Student: The target is an antitoxin Xre/MbcA/ParS-like toxin-binding domain-containing protein, or possibly one domain of it: MESEKLITKAIDALYQHAESLFDSKGDFDRWLDTPNFFTDKHPPRELLNNIEGINFIESRLTAMEYGDNI

The starting design is a 94-residue minibinder: MSELEREVTEIYEELSNAPATSDAIETILARLRRVAREYRDENPEHAEVLLRIAKAVYRLLRENSSEGDIAIIKNDLMELLAIFRRRLRRARER

The predicted pose of the binder on its target:
Amino acid sequence: MESEKLITKAIDALYQHAESLFDSKGDFDRWLDTPNFFTDKHPPRELLNNIEGINFIESRLTAMEYGDNI
Amino acid sequence: MSELEREVTEIYEELSNAPATSDAIETILARLRRVAREYRDENPEHAEVLLRIAKAVYRLLRENSSEGDIAIIKNDLMELLAIFRRRLRRARER
């Protein structure tokens, strides 16, 4: 119950950050469904089930923004 | 549209039309490095981001050779350039 609220808030914050990086929510949703090297060739959406995974995606968005990598 | 944004847009279009091969992507990275150096004095922060993108993608190409992996790398570079272009546009409008 409380964990679900925290995950929902974290996902909402993630979409707010993505709004500055992607042209649309649809473009971000497409990226979430597409394997990429920022998430080890897995669709990023697979990581949105827990806070650790959401925080990892947040860090990957920042890396993409500044040209950093693993 | 700034001149840097125009040059990055041209690189993005060249990339989108390029085959997903290491050689084609490396040609794109060389062009990115040239553009970054050309604009380093004007905007060192943006130039540094472009050089970091080129370095990250070059490393991926060196470490991955399968046709499938190179296709993913091409798409990743396209996403990175799209994000960079949006940063340029938003910075100009602020």

How does it sit on the target?

Tutor: All structures and binding effects here are computed, not measured. The binder uses its third and fourth helices. Its L60, N64, D69, I72 and I73 gather around F37 in a target loop, and its D76 hydrogen-bonds to that residue's backbone. Farther along helix 4, L80 and I83 lie against a nonpolar patch formed by the target's L21, F38 and M64. Salt bridges join binder R52, D69 and R86 to target D68, K41 and D23, respectively.

Student: What does the binder mutation I73->V do, in helix 4?

Tutor: Predicted binding is weaker, so the starting design remains the current lead. Both side chains rest on the target's F37, but valine is a carbon shorter and probably fills the space beside the ring less well.

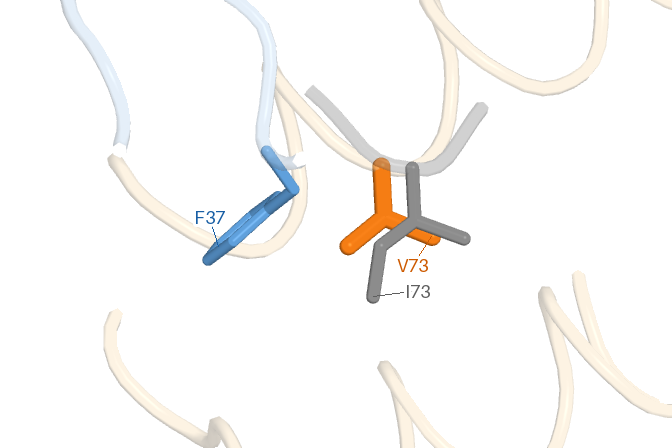
I73->V beside target F37, with the old side chain in gray, the new one in orange and target residues in blue. Throughout, dashed lines are the polar contacts of just the one model drawn; some don't hold up in repeat predictions, and the text doesn't count them.

Student: And R52->A, in helix 3?

Tutor: That mutation is computed to be unfavorable and is dropped. Arginine lies against the target's G67 and forms a salt bridge with its D68. Alanine only grazes G67 and has no charge, so the missing reach and ion pair likely explain the loss.

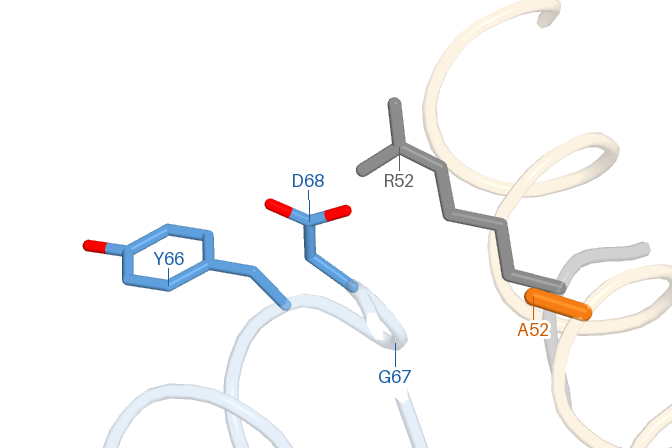
R52->A with target Y66, G67 and D68.

Student: How does I72->M fare, in helix 4?

Tutor: It comes out ahead in the prediction and becomes the current lead. Methionine keeps isoleucine's contacts with the target's N36, F37 and K41, and also reaches P35. A longer, unbranched nonpolar chain seems able to follow more of this loop's surface.

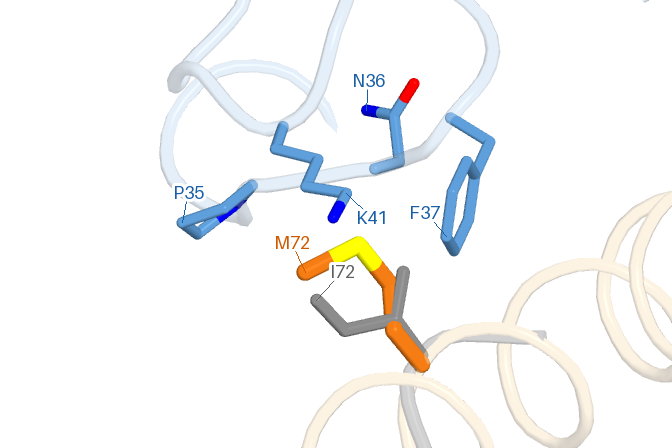
I72->M with target P35, N36, F37 and K41.

Student: What about A56->L, in helix 3?

Tutor: This mutant is more likely to bind, by the model, and takes over as the current lead, with M72 retained. Alanine touches the target's I70, while leucine extends to its F38 as well, plausibly filling spare room beside the aromatic ring. Binder I83 also picks up a contact with target E65.

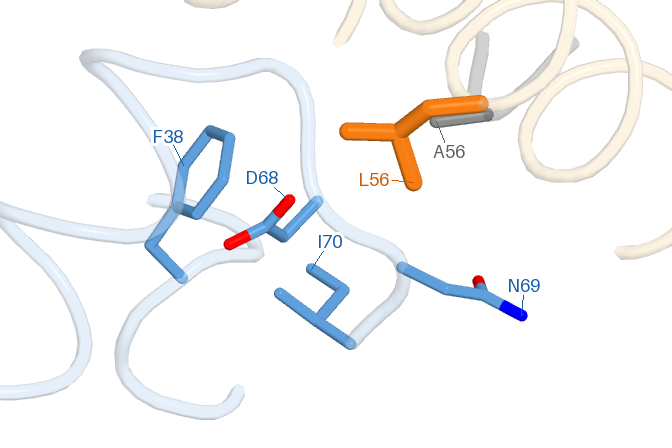
A56->L with target F38, D68, N69 and I70.

Student: Suppose we make I83->T, in helix 4.

Tutor: Predicted binding is much weaker, so I83 stays. Isoleucine nestles among the target's L21, F22, M64 and E65. Threonine holds on to L21 alone, adding a hydrogen bond to its backbone. That bond apparently cannot make up for putting a smaller, more polar side chain on a largely greasy patch.

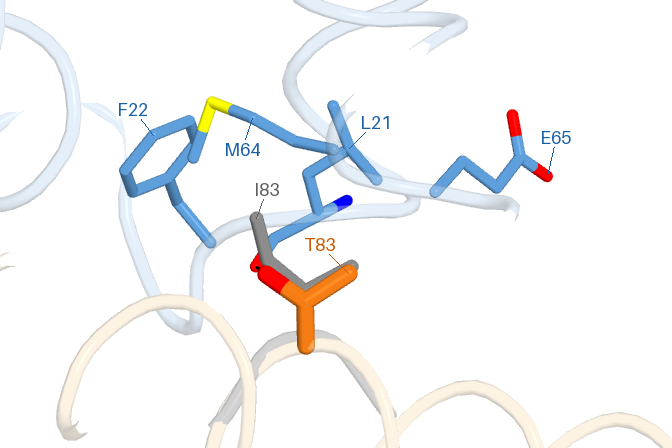
I83->T with target L21, F22, M64 and E65.

Student: What happens with N64->H, in the binder's loop, together with R86->K in helix 4?

Tutor: The pair is computed to be favorable, and both mutations enter the current lead. Histidine leans on the target's F37, as asparagine does. Arginine at 86 forms a salt bridge with target D23, hydrogen-bonds to the backbone of S20 and F22, and lies against L21 and F22. Lysine gives up the bridge, bonds to the backbone of E19 and F22, and lies against S20 and L21. Binder I83 also loses touch with target E65.

The histidine ring may suit F37, or lysine's charged tip may suit the backbone carbonyls, but since they change together, neither can take the credit.

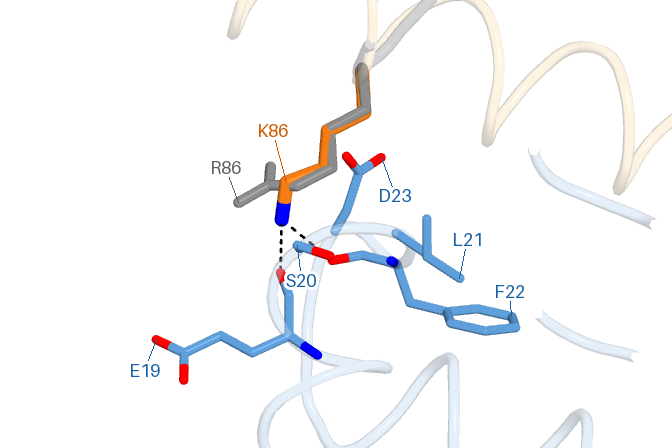
R86->K with target E19, S20, L21, F22 and D23.

Student: Does L88->V, in helix 4, change anything?

Tutor: It is predicted to be harmless but no help, and the current lead keeps L88. Neither side chain makes lasting contact with the target, which fits the lack of effect.

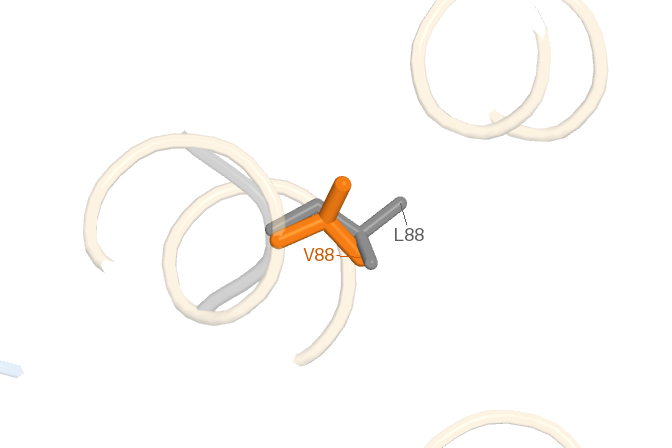
L88->V, with no target residue near enough to be drawn.

Student: How about L56->M combined with M72->E?

Tutor: This mutant is far less likely to bind, by the model, and is discarded. In the current lead, L56 meets the target's F38, and M72 covers its loop from P35 to F37, along with K41. The mutant has no reliably predicted placement, so its contacts cannot be read. Glutamate might seem a partner for K41, but it would also put a charge against proline and phenylalanine. That is a possible cause, though the change at 56 could contribute too.

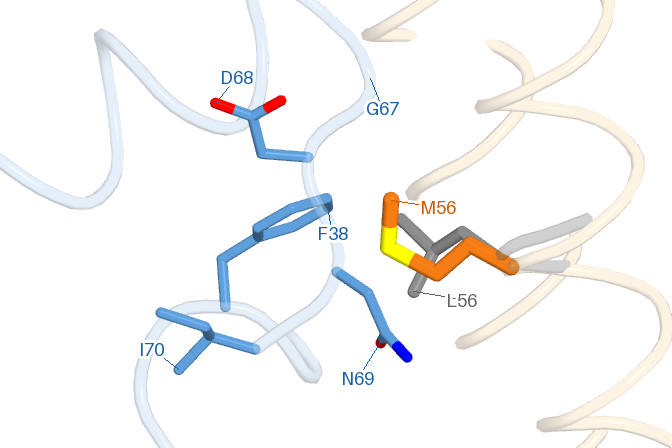
L56->M with target F38, G67, D68, N69 and I70, the mutant laid onto the earlier design's pose.

Student: What does R52->L give?

Tutor: It comes out far behind in the prediction, so arginine stays. Leucine loses both the contact with target G67 and the salt bridge to D68, and merely brushes Y66. Together with the alanine mutant, this suggests that the site wants a long, positive side chain, and that nonpolar bulk is no substitute.

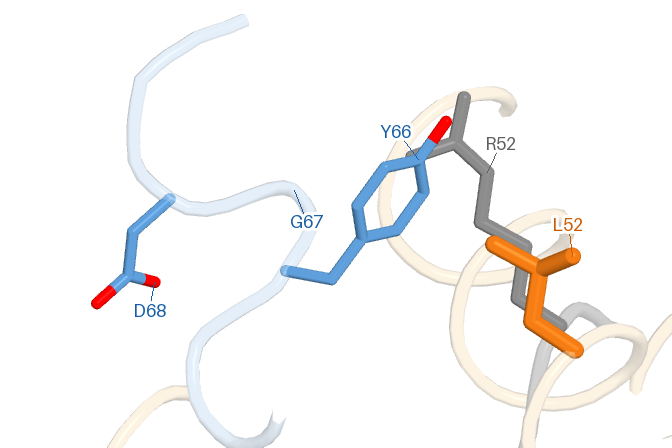
R52->L with target Y66, G67 and D68.

Student: And R90->L with R94->Q, near the binder's C terminus?

Tutor: Predicted binding is about the same, and neither is adopted. Leucine rests on the target's S20 just as arginine does, and position 94 has no persistent contact either way. Binder R87 gains a hydrogen bond to the backbone of target E65, with no evident benefit. These two positive charges appear dispensable.

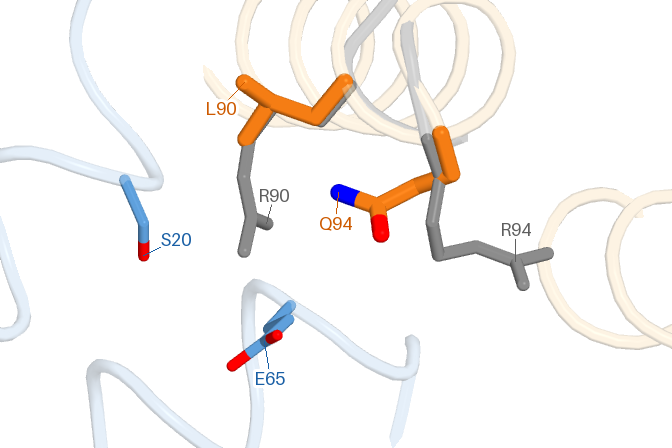
R90->L and R94->Q with target S20 and E65.

Student: What is the effect of A82->M, in helix 4?

Tutor: It is computed to be neutral, so A82 remains. Alanine makes no stable contact with the target, and methionine only skims its D23. A charged aspartate presumably offers little to a nonpolar chain.

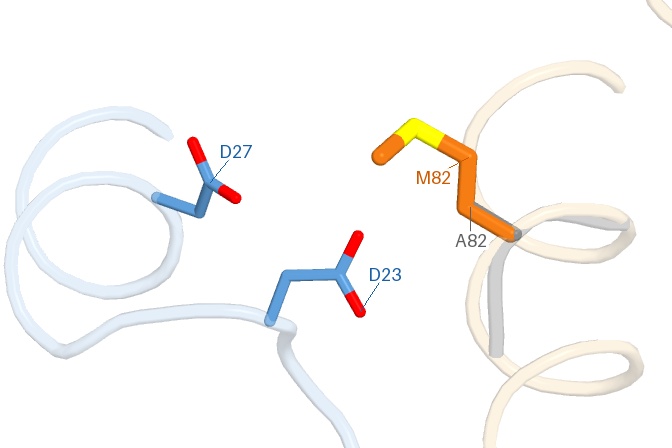
A82->M with target D23 and D27.

Student: How does R87->K turn out, in the same helix?

Tutor: The mutant comes out level in the prediction, and the current lead is unchanged. Lysine preserves arginine's salt bridge with the target's E65 but loses its contact with Y66. Either positive residue seems to serve, and touching the tyrosine from here appears to matter little.

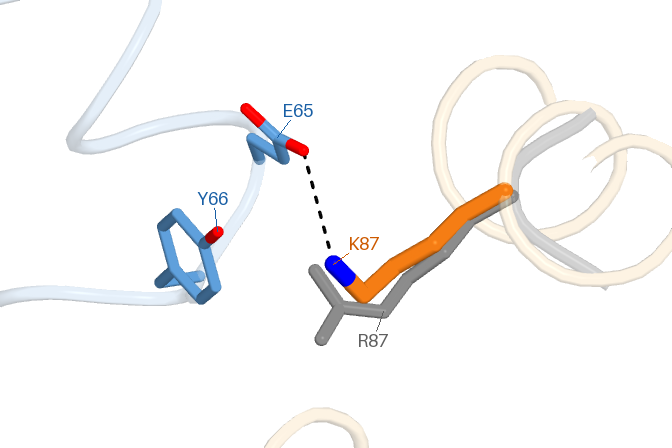
R87->K with target E65 and Y66.

Student: What about L60->I, in helix 3?

Tutor: That swap is predicted to be harmless, with no gain, so L60 is kept. Both residues press on the target's F37. They are equally large and nonpolar, and the site evidently tolerates the different branching.

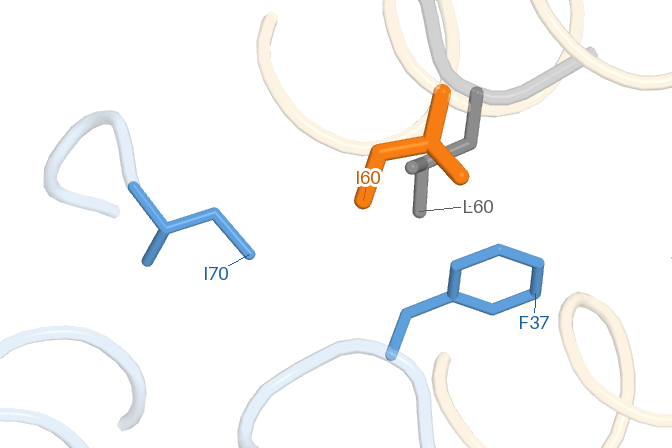
L60->I with target F37 and I70.

Student: What if we make M72->Q?

Tutor: The mutation is predicted to be very harmful and is rejected. Glutamine still lies against the target's N36 and F37, but trades methionine's packing on P35 for a backbone hydrogen bond and no longer touches K41. Elsewhere, binder D76 loses contact with target F38, while binder R87 bonds to the backbone of target E65. Glutamine is close to methionine in length, so its polar tip is the likely problem.

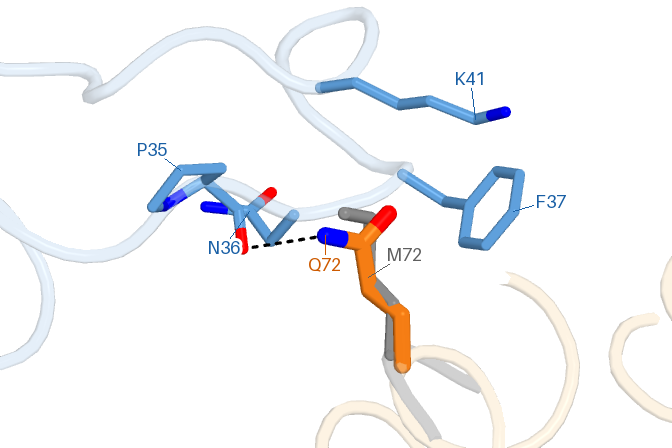
M72->Q with target P35, N36, F37 and K41.

Student: And M72->G?

Tutor: Predicted binding is far weaker, and M72 stays. The model cannot settle on a placement for this mutant. Glycine has no side chain to cover the target's P35, N36, F37 and K41, and it may also loosen helix 4.

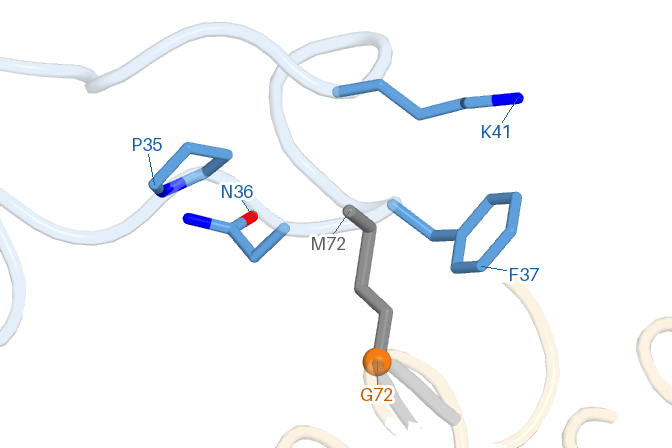
M72->G with target P35, N36, F37 and K41, the mutant laid onto the earlier design's pose.

Student: How do L60->M and L80->G do together?

Tutor: They are computed to be strongly unfavorable, so neither is carried forward. Methionine at 60 keeps the target's F37 and adds F38, but glycine at 80 gives up leucine's hold on target F38 and M64. Binder D76 also loses its contacts with target N36 and F38 and its hydrogen bond to the F37 backbone, although binder R87 gains one to the backbone of target E65. A hole at 80 that unsettles its neighbors is a reasonable guess, but the two mutations are not tested separately.

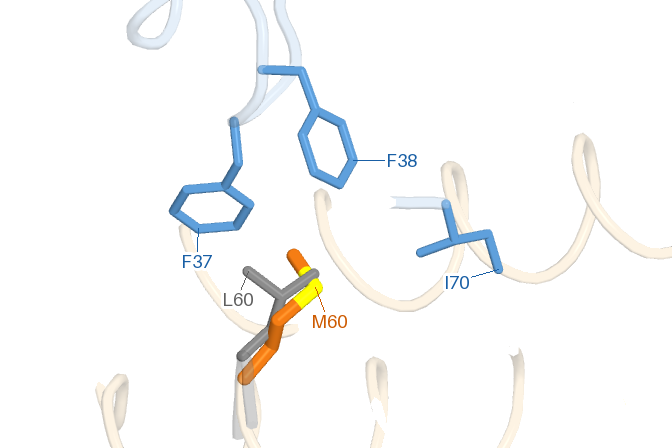
L60->M with target F37, F38 and I70.

Student: What comes of R90->N?

Tutor: The mutant is about as likely to bind, by the model, and R90 is retained. Asparagine replaces arginine's packing on target S20 with a hydrogen bond to its backbone. Binder K86 loses its bonds to the backbone of target E19 and F22, while binder R87 gains one to that of target E65. The polar contacts at this end of the helix seem able to rearrange at little cost.

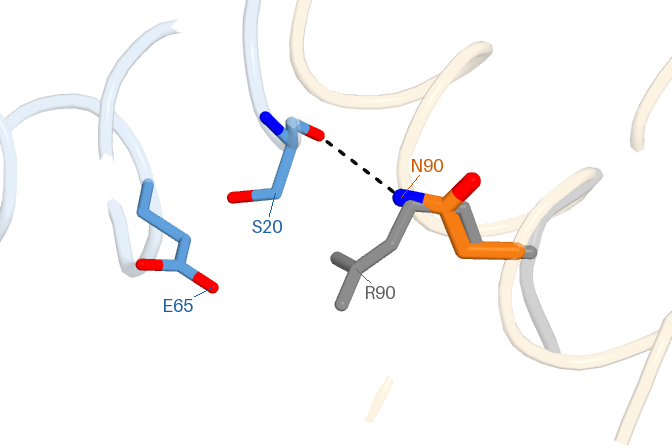
R90->N with target S20 and E65.

Student: How about M72->A together with K86->Y?

Tutor: The pair falls far behind in the prediction and is set aside. No dependable pose emerges, so the new contacts are unknown. Alanine is probably too short to cover the target's loop around F37, and tyrosine lacks the charged tip that lysine offers to the backbone of target E19 and F22. The glycine mutant makes the change at 72 a suspect, but tyrosine's share cannot be separated out.

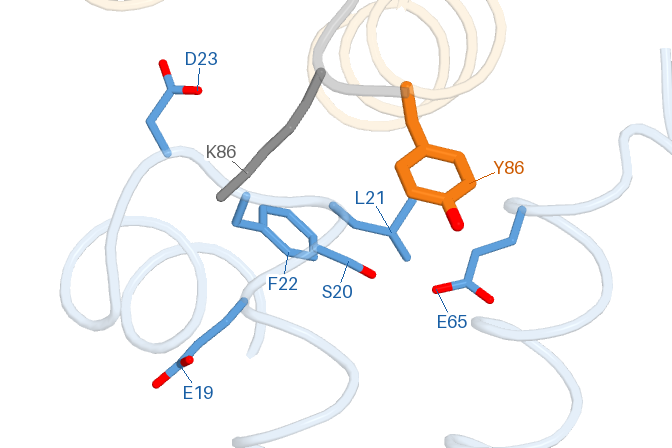
K86->Y with target E19, S20, L21, F22, D23 and E65.

Student: What does I73->W do?

Tutor: Predicted binding is much weaker, so I73 stays. Tryptophan still touches the target's F37, but binder L80 loses contact with target F38. New hydrogen bonds, from binder D76 to target N36 and from binder R87 to the backbone of target E65, do not compensate. The large ring may push the interface out of place. Since valine also falls short, the space seems sized for isoleucine.

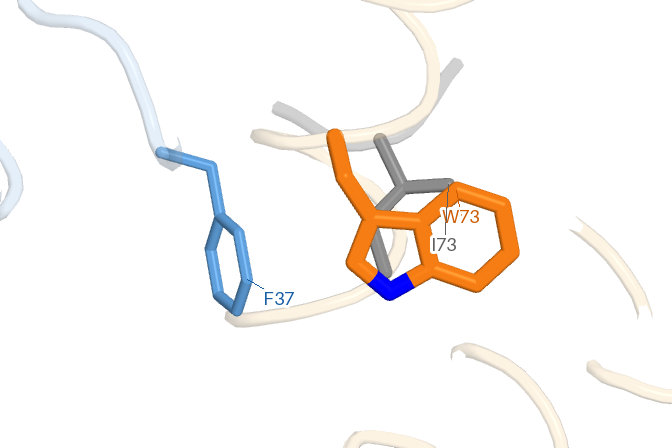
I73->W beside target F37.

Student: Which design is best overall?

Tutor: The one carrying A56->L, N64->H, I72->M and R86->K. It comes out far ahead of the start in the prediction, and its interface is modelled with confidence. In it, target D23 forms a salt bridge with binder R89.

Its sequence is: MSELEREVTEIYEELSNAPATSDAIETILARLRRVAREYRDENPEHAEVLLRIAKLVYRLLREHSSEGDIAMIKNDLMELLAIFRKRLRRARER

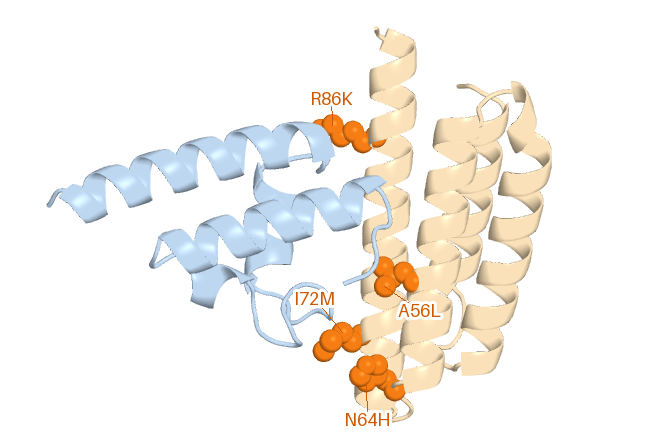
The whole final complex, with the target in pale blue, the binder in pale orange and the side chains that differ from the start as orange spheres.

Student: So what does this target want from a binder?

Tutor: The predictions favor well-fitted nonpolar side chains around the target's F37 and F38. On the binder, that means methionine at 72, isoleucine at 73, leucine at 56, and leucine or isoleucine at 60. They also favor isoleucine at 83, against the target's L21, F22 and M64, and probably leucine at 80, though that evidence comes from a double mutant.

Around this core, they favor arginine at binder position 52, paired with target D68. Binder H64 and K86 are supported only as a pair. Either arginine or lysine suits 87, opposite target E65, and positions 82, 88, 90 and 94 tolerate the changes tried without gaining from them.

The predictions argue against a polar or tiny residue at 72, a smaller polar one at 83, a smaller or much bulkier one at 73, and a nonpolar replacement at 52. Where this target offers a nonpolar surface, they favor keeping it covered over trading that packing for a hydrogen bond.